# A nanobody against the enamine deaminase RidA

The target is the enamine deaminase RidA from an unclassified Planctomycetota bacterium: MSDYFEEDMVRLTKVRAIKIRCGGFIPVDSTGEVPSLVPKEQFKLVFSNVKKALESMGSNLNRVVNMIIFLKNMDYWGEMNAVYREFVKSCPTRAAIGIQDLNKTYQIELVNIIAYKVAK

The starting nanobody, numbered sequentially like the target: DVQLQASGGGSVQAGGSLRLSCVASQNIVGSYVMGWYRQVPGSQRERVALIFLEVTMYAGSVEGRFTISRDNAKNSIYLQMNNLKPEDSAVYYCRADRGGGYWGQGTQVTVSS

This is the structural model for those sequences.
């Protein structure tokens, strides 16, 4: 005998999710150019790039569960974090680390972005 | 001050496998961005694979064929290279990066057709 309440809970818990793993994002515009050398502008651009990419795949920034941030100069961590909070409203697992191995023209790379979308 | 010792290079036929090892002189492989890079004469070094925390990343040309791994207890990272192609021939370098860092000396990989 199945309880009516238990049947509804099983149906709700059977929602499937498709995991999306994105490659690296860099602060380039639609032409592939770095339009600004100003770190804050690069931070805004790279988070906007992730937002657009996720939305094109049926997800969004609120569904991000993991992100790694490669930052060329850790003196900009506070400024980067302020921009991040404007874009990312959820609390994904996040790590930021300084890394010298970035293209000389950009200050930030976002890697291992994992998000989900609900399978229908 | 940190030394990285890479080994495991050699000559193989196309389709073969090799496993590179890199041992760090200090306990840094769990806290640095660790990686493998390669260089052919006349070209710049290119990123092949990175590992940081639970994250691995690969160049598109090696994805599905190469696997980077880490053993914190041995202060080591590895690169398992399967289904090798002649274009994988290069000097391979390990690197530890945390806002700058250390390079290992290279190990030669030669893949003959």
């Amino acid at each position: 005998m199945s309880d009516y309440f238990e049947e509804d809970m099983v149906r709700l818990t059977k929602v499937r999710a498709i995991k999306i793993r994105c490659g690296g994002f860099i602060p380039v515009d639609s032409t592939g150019e770095v339009p600004s050398l100003v770190p804050k502008e690069q931070f805004k651009l790279v988070f906007s790039n992730v937002k657009k990419a996720l939305e094109s795949m049926g997800s969004n920034l609120n569904r991000v569960v993991n992100m790694i941030i490669f930052l060329k100069n850790m003196d900009y961590w506070g400024e980067m974090n302020a921009v991040y909070r404007e874009f990312v409203k959820s609390c994904p697992t996040r790590a930021a680390i300084g890394i010298q191995d970035l293209n000389k023209t950009y200050q930030i790379e976002l890697v291992n972005i994992i998000a989900y979308k609900v399978a229908k | 001050d940190v030394q990285l010792q890479a080994s495991g290079g050699g000559s193989v036929q196309a389709g073969g496998s090799l496993r590179l090892s890199c041992v760090a002189s200090q306990n840094i492989v769990g806290s640095y961005v660790m990686g493998w890079y390669r260089q052919v004469p006349g070209s710049q070094r290119e990123r092949v694979a990175l590992i940081f925390l639970e994250v691995t990343m690969y160049a598109g040309s090696v994805e599905g064929r190469f696997t980077i791994s880490r053993d914190n207890a041995k202060n080591s990272i590895y690169l398992q290279m399967n289904n090798l192609k002649p274009e994988d021939s290069a000097v391979y370098y390990c690197r530890a990066d945390r806002g700058g860092g250390y390079w290992g000396q290279g190990t030669q990989v030669t893949v003959s057709s």

All structures and effects here were computed rather than measured, with each outcome drawn from comparing predicted interfaces.

## CDR3 and CDR2 along the target's strands

With G99→S in the binder's CDR3, predicted binding came out stronger than for the starting design. Glycine and serine made the same backbone-to-backbone hydrogen bond with target G98, so the contacts do not explain the gain, though serine may have steadied a flexible loop. This candidate became the incumbent, the best design so far.

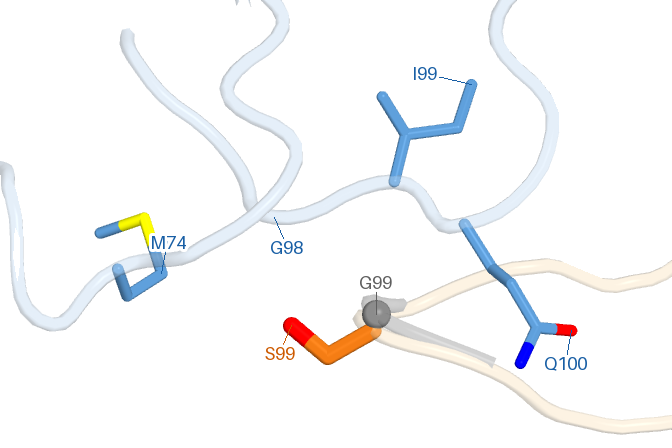
G99→S near target G98, I99 and Q100, with the old side chain gray, the new one orange and target residues blue. In every panel, a dashed line is a polar contact in that particular model; the discussion ignores those that don't recur across predictions.

Predicted binding with F52→L worsened sharply. In CDR2, the phenylalanine had rested against target I68 and I97, whereas the leucine candidate could not be placed reliably. Leucine is also hydrophobic, so the ring's broad, flat surface probably mattered.

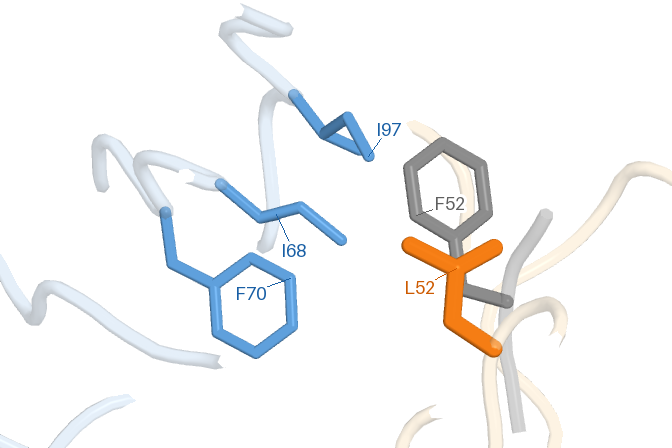
F52→L with target I68, F70 and I97.

Were the binder to take on G100→Y, the expected result would be a loss of binding. This CDR3 glycine only grazed target Q100, and with tyrosine the binding position became uncertain. A bulky ring may fit poorly here.

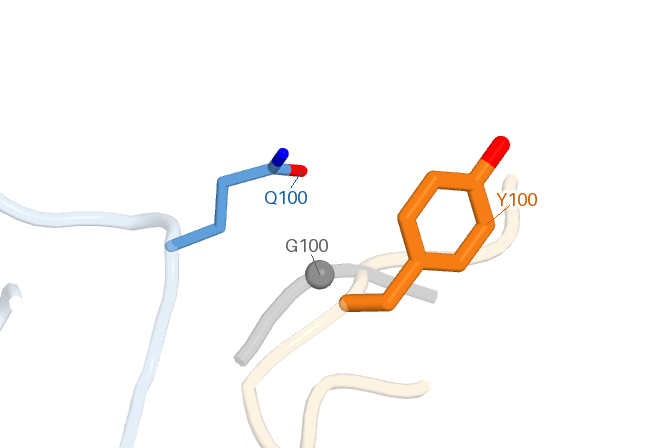
Binder G100→Y beside target Q100.

For predicted binding, R98→K in CDR3 was neutral. Lysine lay against target I97 just as arginine had, and both offer a long nonpolar stem with a positive tip. The incumbent kept its arginine.

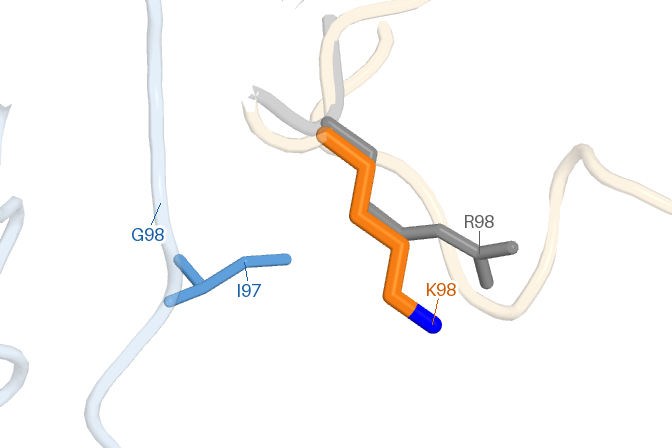
R98→K with target I97 and G98.

The R98→L variant was predicted to bind far less tightly than the incumbent. Leucine might seem a natural partner for target I97, yet no dependable complex emerged. Since lysine was tolerated, the position probably needs length, positive charge or an unbranched stem.

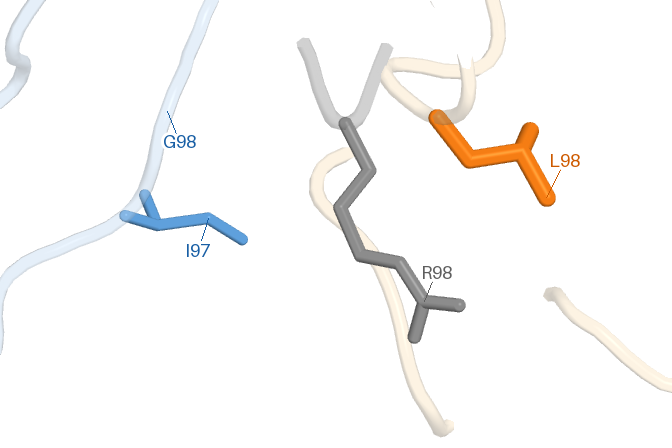
R98→L laid onto the earlier design's pose, near target I97 and G98.

## Both loops and the region around target N112

With V55→N/S99→N/G100→Q, predicted binding came out far stronger than for the incumbent. In CDR2, N55 preserved valine's packing against target I68 and N112 and added hydrogen bonds to target N66 and N112. An amide can both donate and accept such bonds, which suits these polar neighbors. Binder N99 kept the backbone bond to target G98 and now also packed against it, while binder Q100 still only brushed target Q100.

Other contacts shifted too. Binder M57 traded target F70 for N112, and the backbone of binder G101 bonded to target Q100. Target D101 formed a salt bridge with binder R47, as in the starting design, lost one with binder R95, and no longer sat close to the like charge of binder D97. No single substitution can take the credit, and all three were carried forward in the new incumbent.

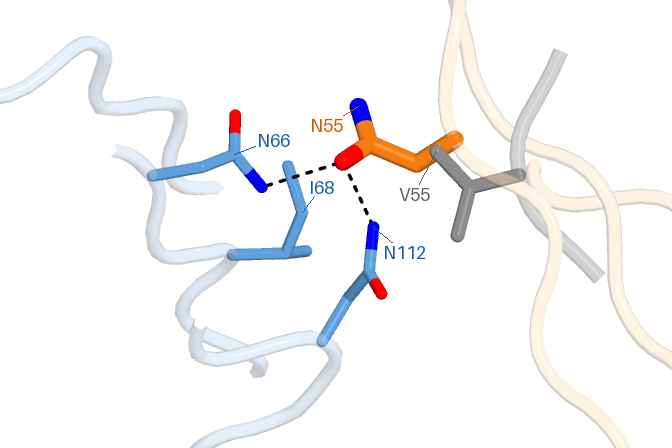
V55→N with target N66, I68 and N112.

Predicted binding with V33→Q/F52→I/N99→V worsened greatly. V33 in CDR1 had nestled against target F70, I97 and I99, F52 against I68 and I97, and N99 against G98. The new candidate found no reliable placement. Adding an amide to this hydrophobic patch and removing the ring could both have hurt, but the three effects cannot be separated.

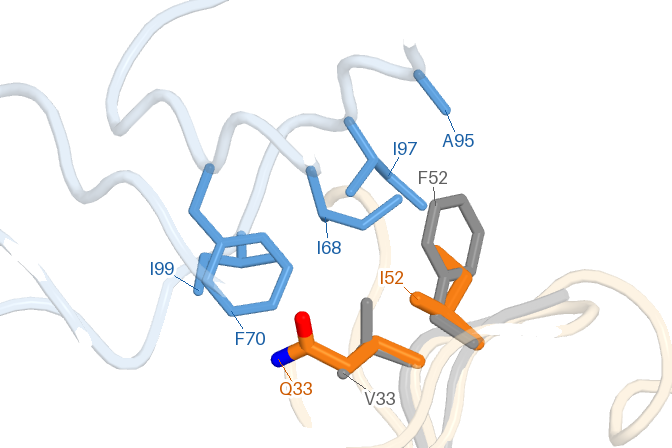
V33→Q and F52→I laid onto the earlier design's pose, near target I68, F70, I97 and I99.

## The target's loop from I99 to D101

Were the binder to take on D97→F, the expected result would be a large loss of binding. This CDR3 aspartate packed against target I99 and Q100 and hydrogen-bonded to the backbone of Q100 and D101. Phenylalanine is much larger and its side chain cannot make those bonds, which may be why no convincing complex formed in the model.

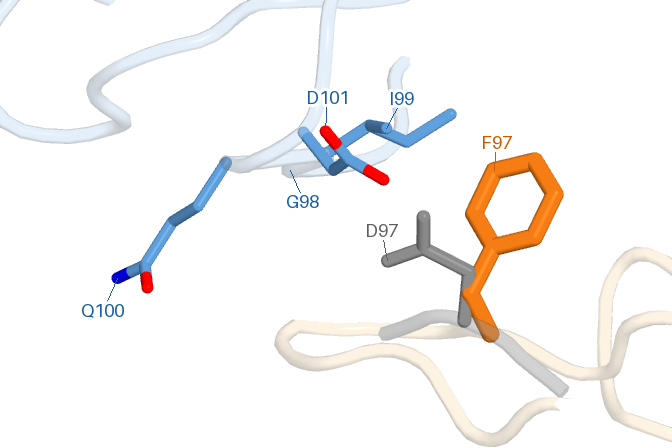
D97→F with target I99, Q100 and D101.

For predicted binding, F52→Q/D97→L/N99→L was strongly detrimental. It removed the ring from target I68 and I97, the carboxylate from the target's loop and the amide beside target G98, leaving the binder's position unresolved. Positions 52 and 97 had each proved sensitive alone, so this says little about leucine at 99.

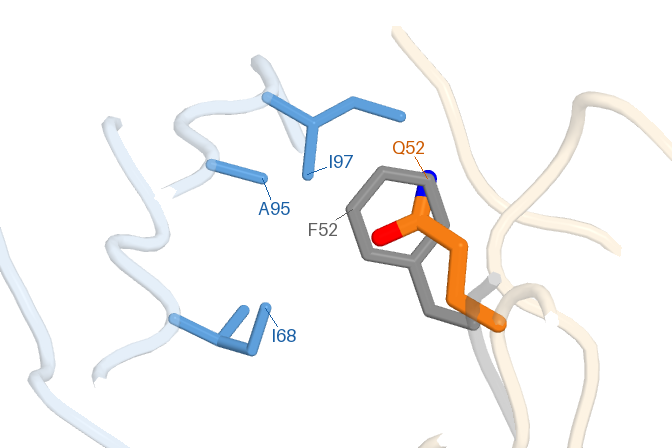
F52→Q laid onto the earlier design's pose, near target I68, A95 and I97.

The D97→T variant was predicted to bind much less tightly than the incumbent, and its placement was uncertain. Threonine is small and polar, but one hydroxyl probably cannot replace two carboxylate oxygens against the backbone of target Q100 and D101.

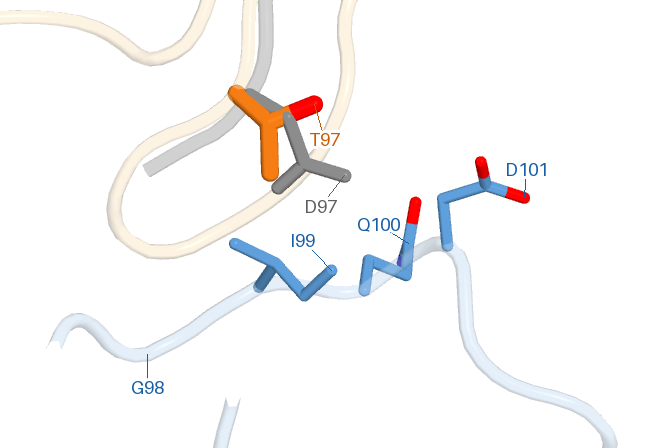
D97→T laid onto the earlier design's pose, beside target I99, Q100 and D101.

With D97→K, predicted binding came out far weaker than for the incumbent. A positive charge near target D101 might look attractive, but the aspartate's bonds were to backbone, presumably to NH groups that need an acceptor. Lysine's side chain only donates, and the model settled on no clear arrangement.

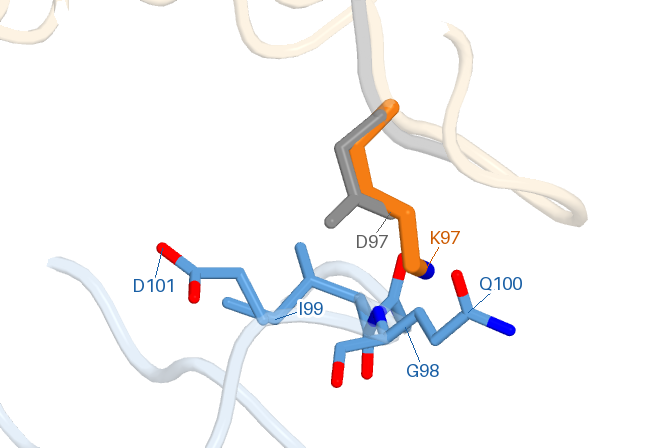
D97→K laid onto the earlier design's pose, near target Q100 and D101.

Predicted binding with D97→E worsened sharply. Glutamate kept the charge, yet gave no trustworthy complex. Its extra methylene probably carries the carboxylate out of register with the backbone of target Q100 and D101, suggesting that reach matters as well as chemistry.

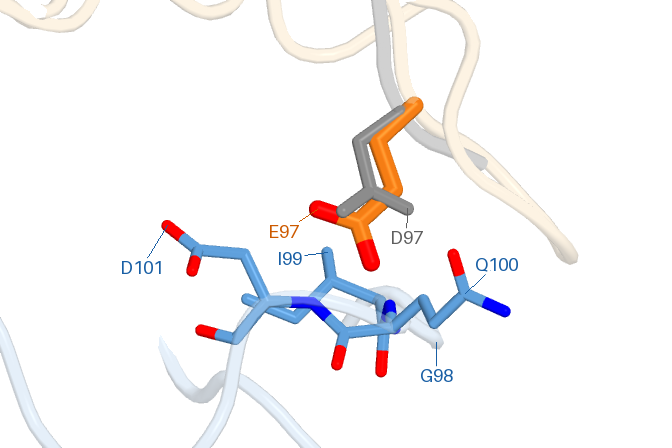
D97→E laid onto the earlier design's pose, beside target I99, Q100 and D101.

## Positions across CDR1, CDR2 and CDR3

Were the binder to take on N55→F/R98→W/N99→T, the expected result would be a steep loss of binding. Rings replaced both the amide bonded to target N66 and N112 and the arginine lying on I97, while threonine put a branch beside target G98. The candidate could not be positioned with confidence. Crowding and lost hydrogen bonds are both plausible causes, with no one substitution isolated.

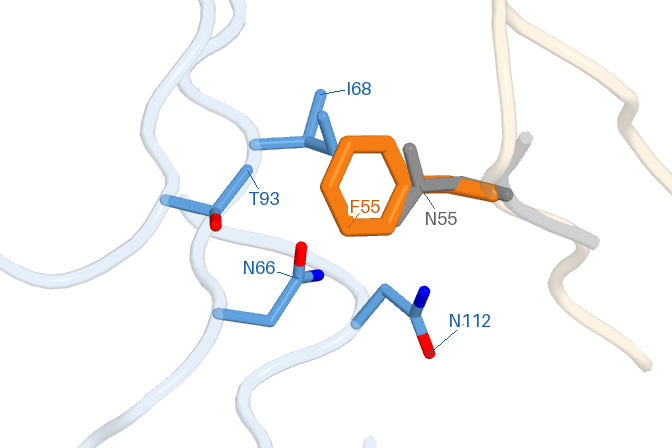
N55→F laid onto the earlier design's pose, near target N66, I68 and N112.

For predicted binding, V29→S was detrimental. Neither residue made lasting contact with the target from this CDR1 position, but binder R98 lost its packing against target I97. The valine may support the neighboring loops from within the nanobody.

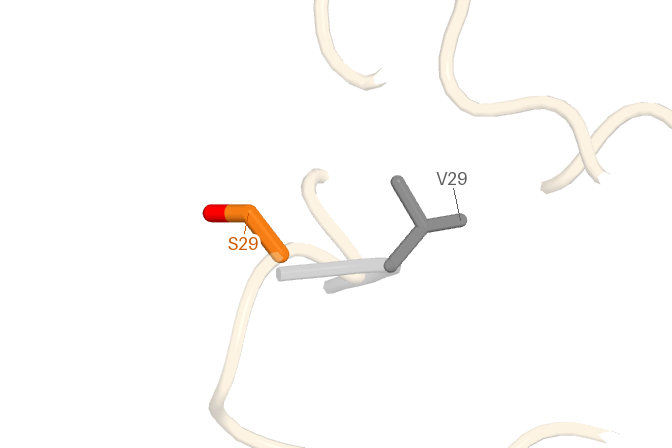
V29→S, with no target residue close enough to be drawn.

The N55→V/D97→S/N99→R variant was predicted to bind far less tightly than the incumbent and had no dependable placement. Valine gave up the side-chain bonds to target N66 and N112, although earlier designs had tolerated it, and arginine added bulk beside target G98. Losing the aspartate that held the target's loop could be explanation enough, given the single substitutions there.

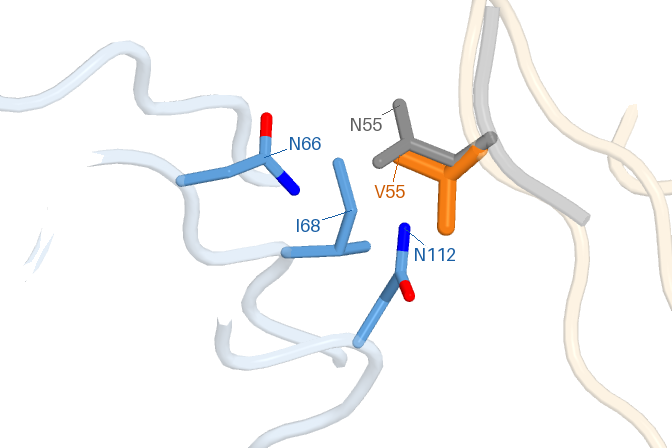
N55→V laid onto the earlier design's pose, with target N66, I68 and N112.

With V33→I, predicted binding came out much weaker than for the incumbent. Valine had fitted against target F70, I97 and I99, and just one more carbon left the complex poorly defined. This hydrophobic space was probably already full.

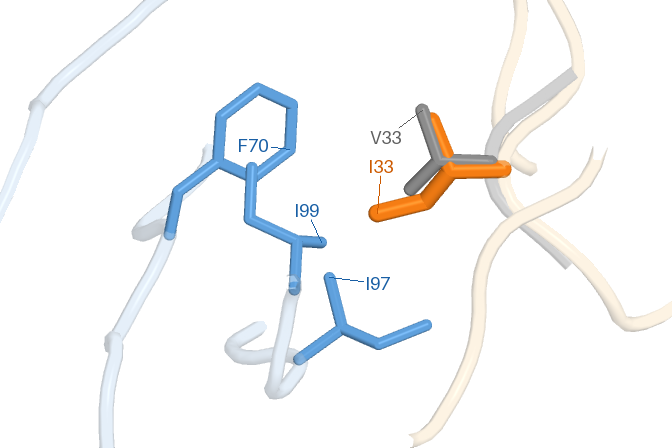
V33→I laid onto the earlier design's pose, near target F70, I97 and I99.

Predicted binding with L50→V/N99→Q/G101→P worsened greatly. In CDR2, L50 had touched target F70, while in CDR3 the backbones of N99 and G101 had bonded to target G98 and Q100. No reliable arrangement remained. Valine has a shorter reach, glutamine a longer one, and proline lacks a backbone NH, so any of them could have contributed.

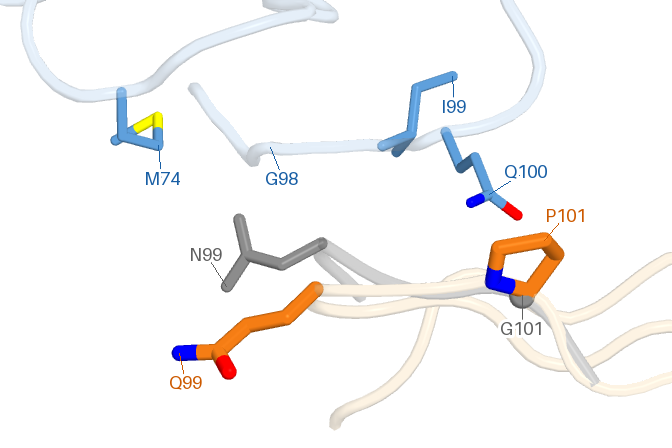
N99→Q and G101→P laid onto the earlier design's pose, near target G98, I99 and Q100.

Were the binder to take on G101→H, the expected result would be a large loss of binding. Histidine could in principle keep glycine's backbone bond to target Q100, yet the binding position became uncertain. The loop may need glycine's small size or unusual backbone angles here.

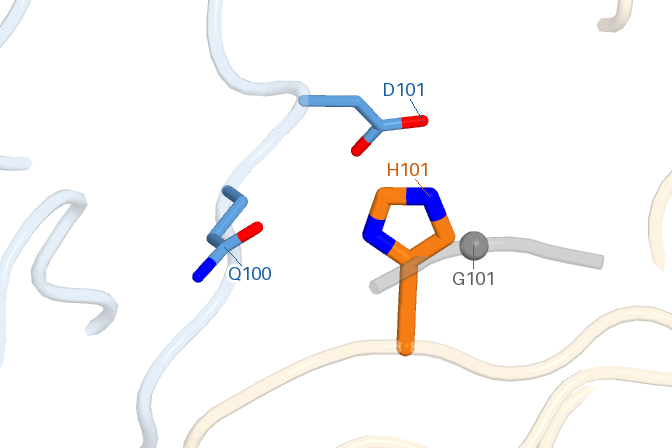
Binder G101→H with target Q100 and D101.

## The whole interface

The best design carried V55→N/G99→N/G100→Q relative to the start, with far stronger predicted binding and a confidently modelled interface.

Its sequence: DVQLQASGGGSVQAGGSLRLSCVASQNIVGSYVMGWYRQVPGSQRERVALIFLENTMYAGSVEGRFTISRDNAKNSIYLQMNNLKPEDSAVYYCRADRNQGYWGQGTQVTVSS

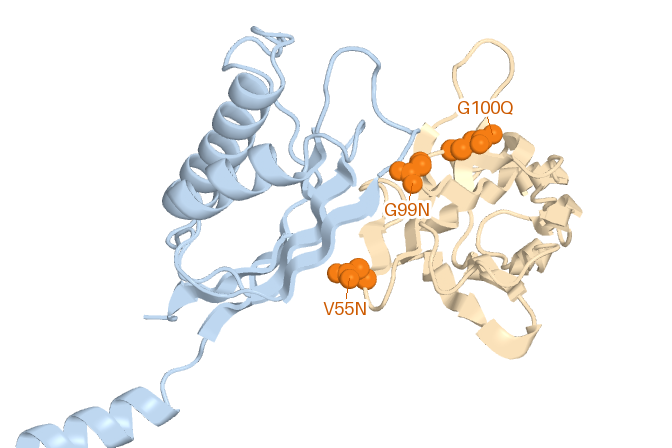
The whole final complex, target pale blue and binder pale orange, with side chains that differ from the start as orange spheres.

The predictions favor a close hydrophobic fit over target I68, F70, I97 and I99, supplied by the binder's compact V33 and aromatic F52. Binder L50 also touches this patch, though it was never varied alone. Position 98 favors arginine or lysine along target I97, and V29 appears to help indirectly.

Around that patch, the predictions favor precisely placed polar groups. Binder D97 holds the backbone of target Q100 and D101, and binder G101 bonds to target Q100. Framework residues Y37 and R47, both untested, engage target D101, with R47 also reaching E109. Binder N55 bonds to target N66 and N112, and N99 pairs with G98, although their benefit was seen only together with glutamine at 100.

The changes to avoid, on these predictions, are replacing binder D97, even with glutamate, enlarging V33 or G101, removing the ring at 52, and putting leucine at 98, serine at 29 or tyrosine at 100.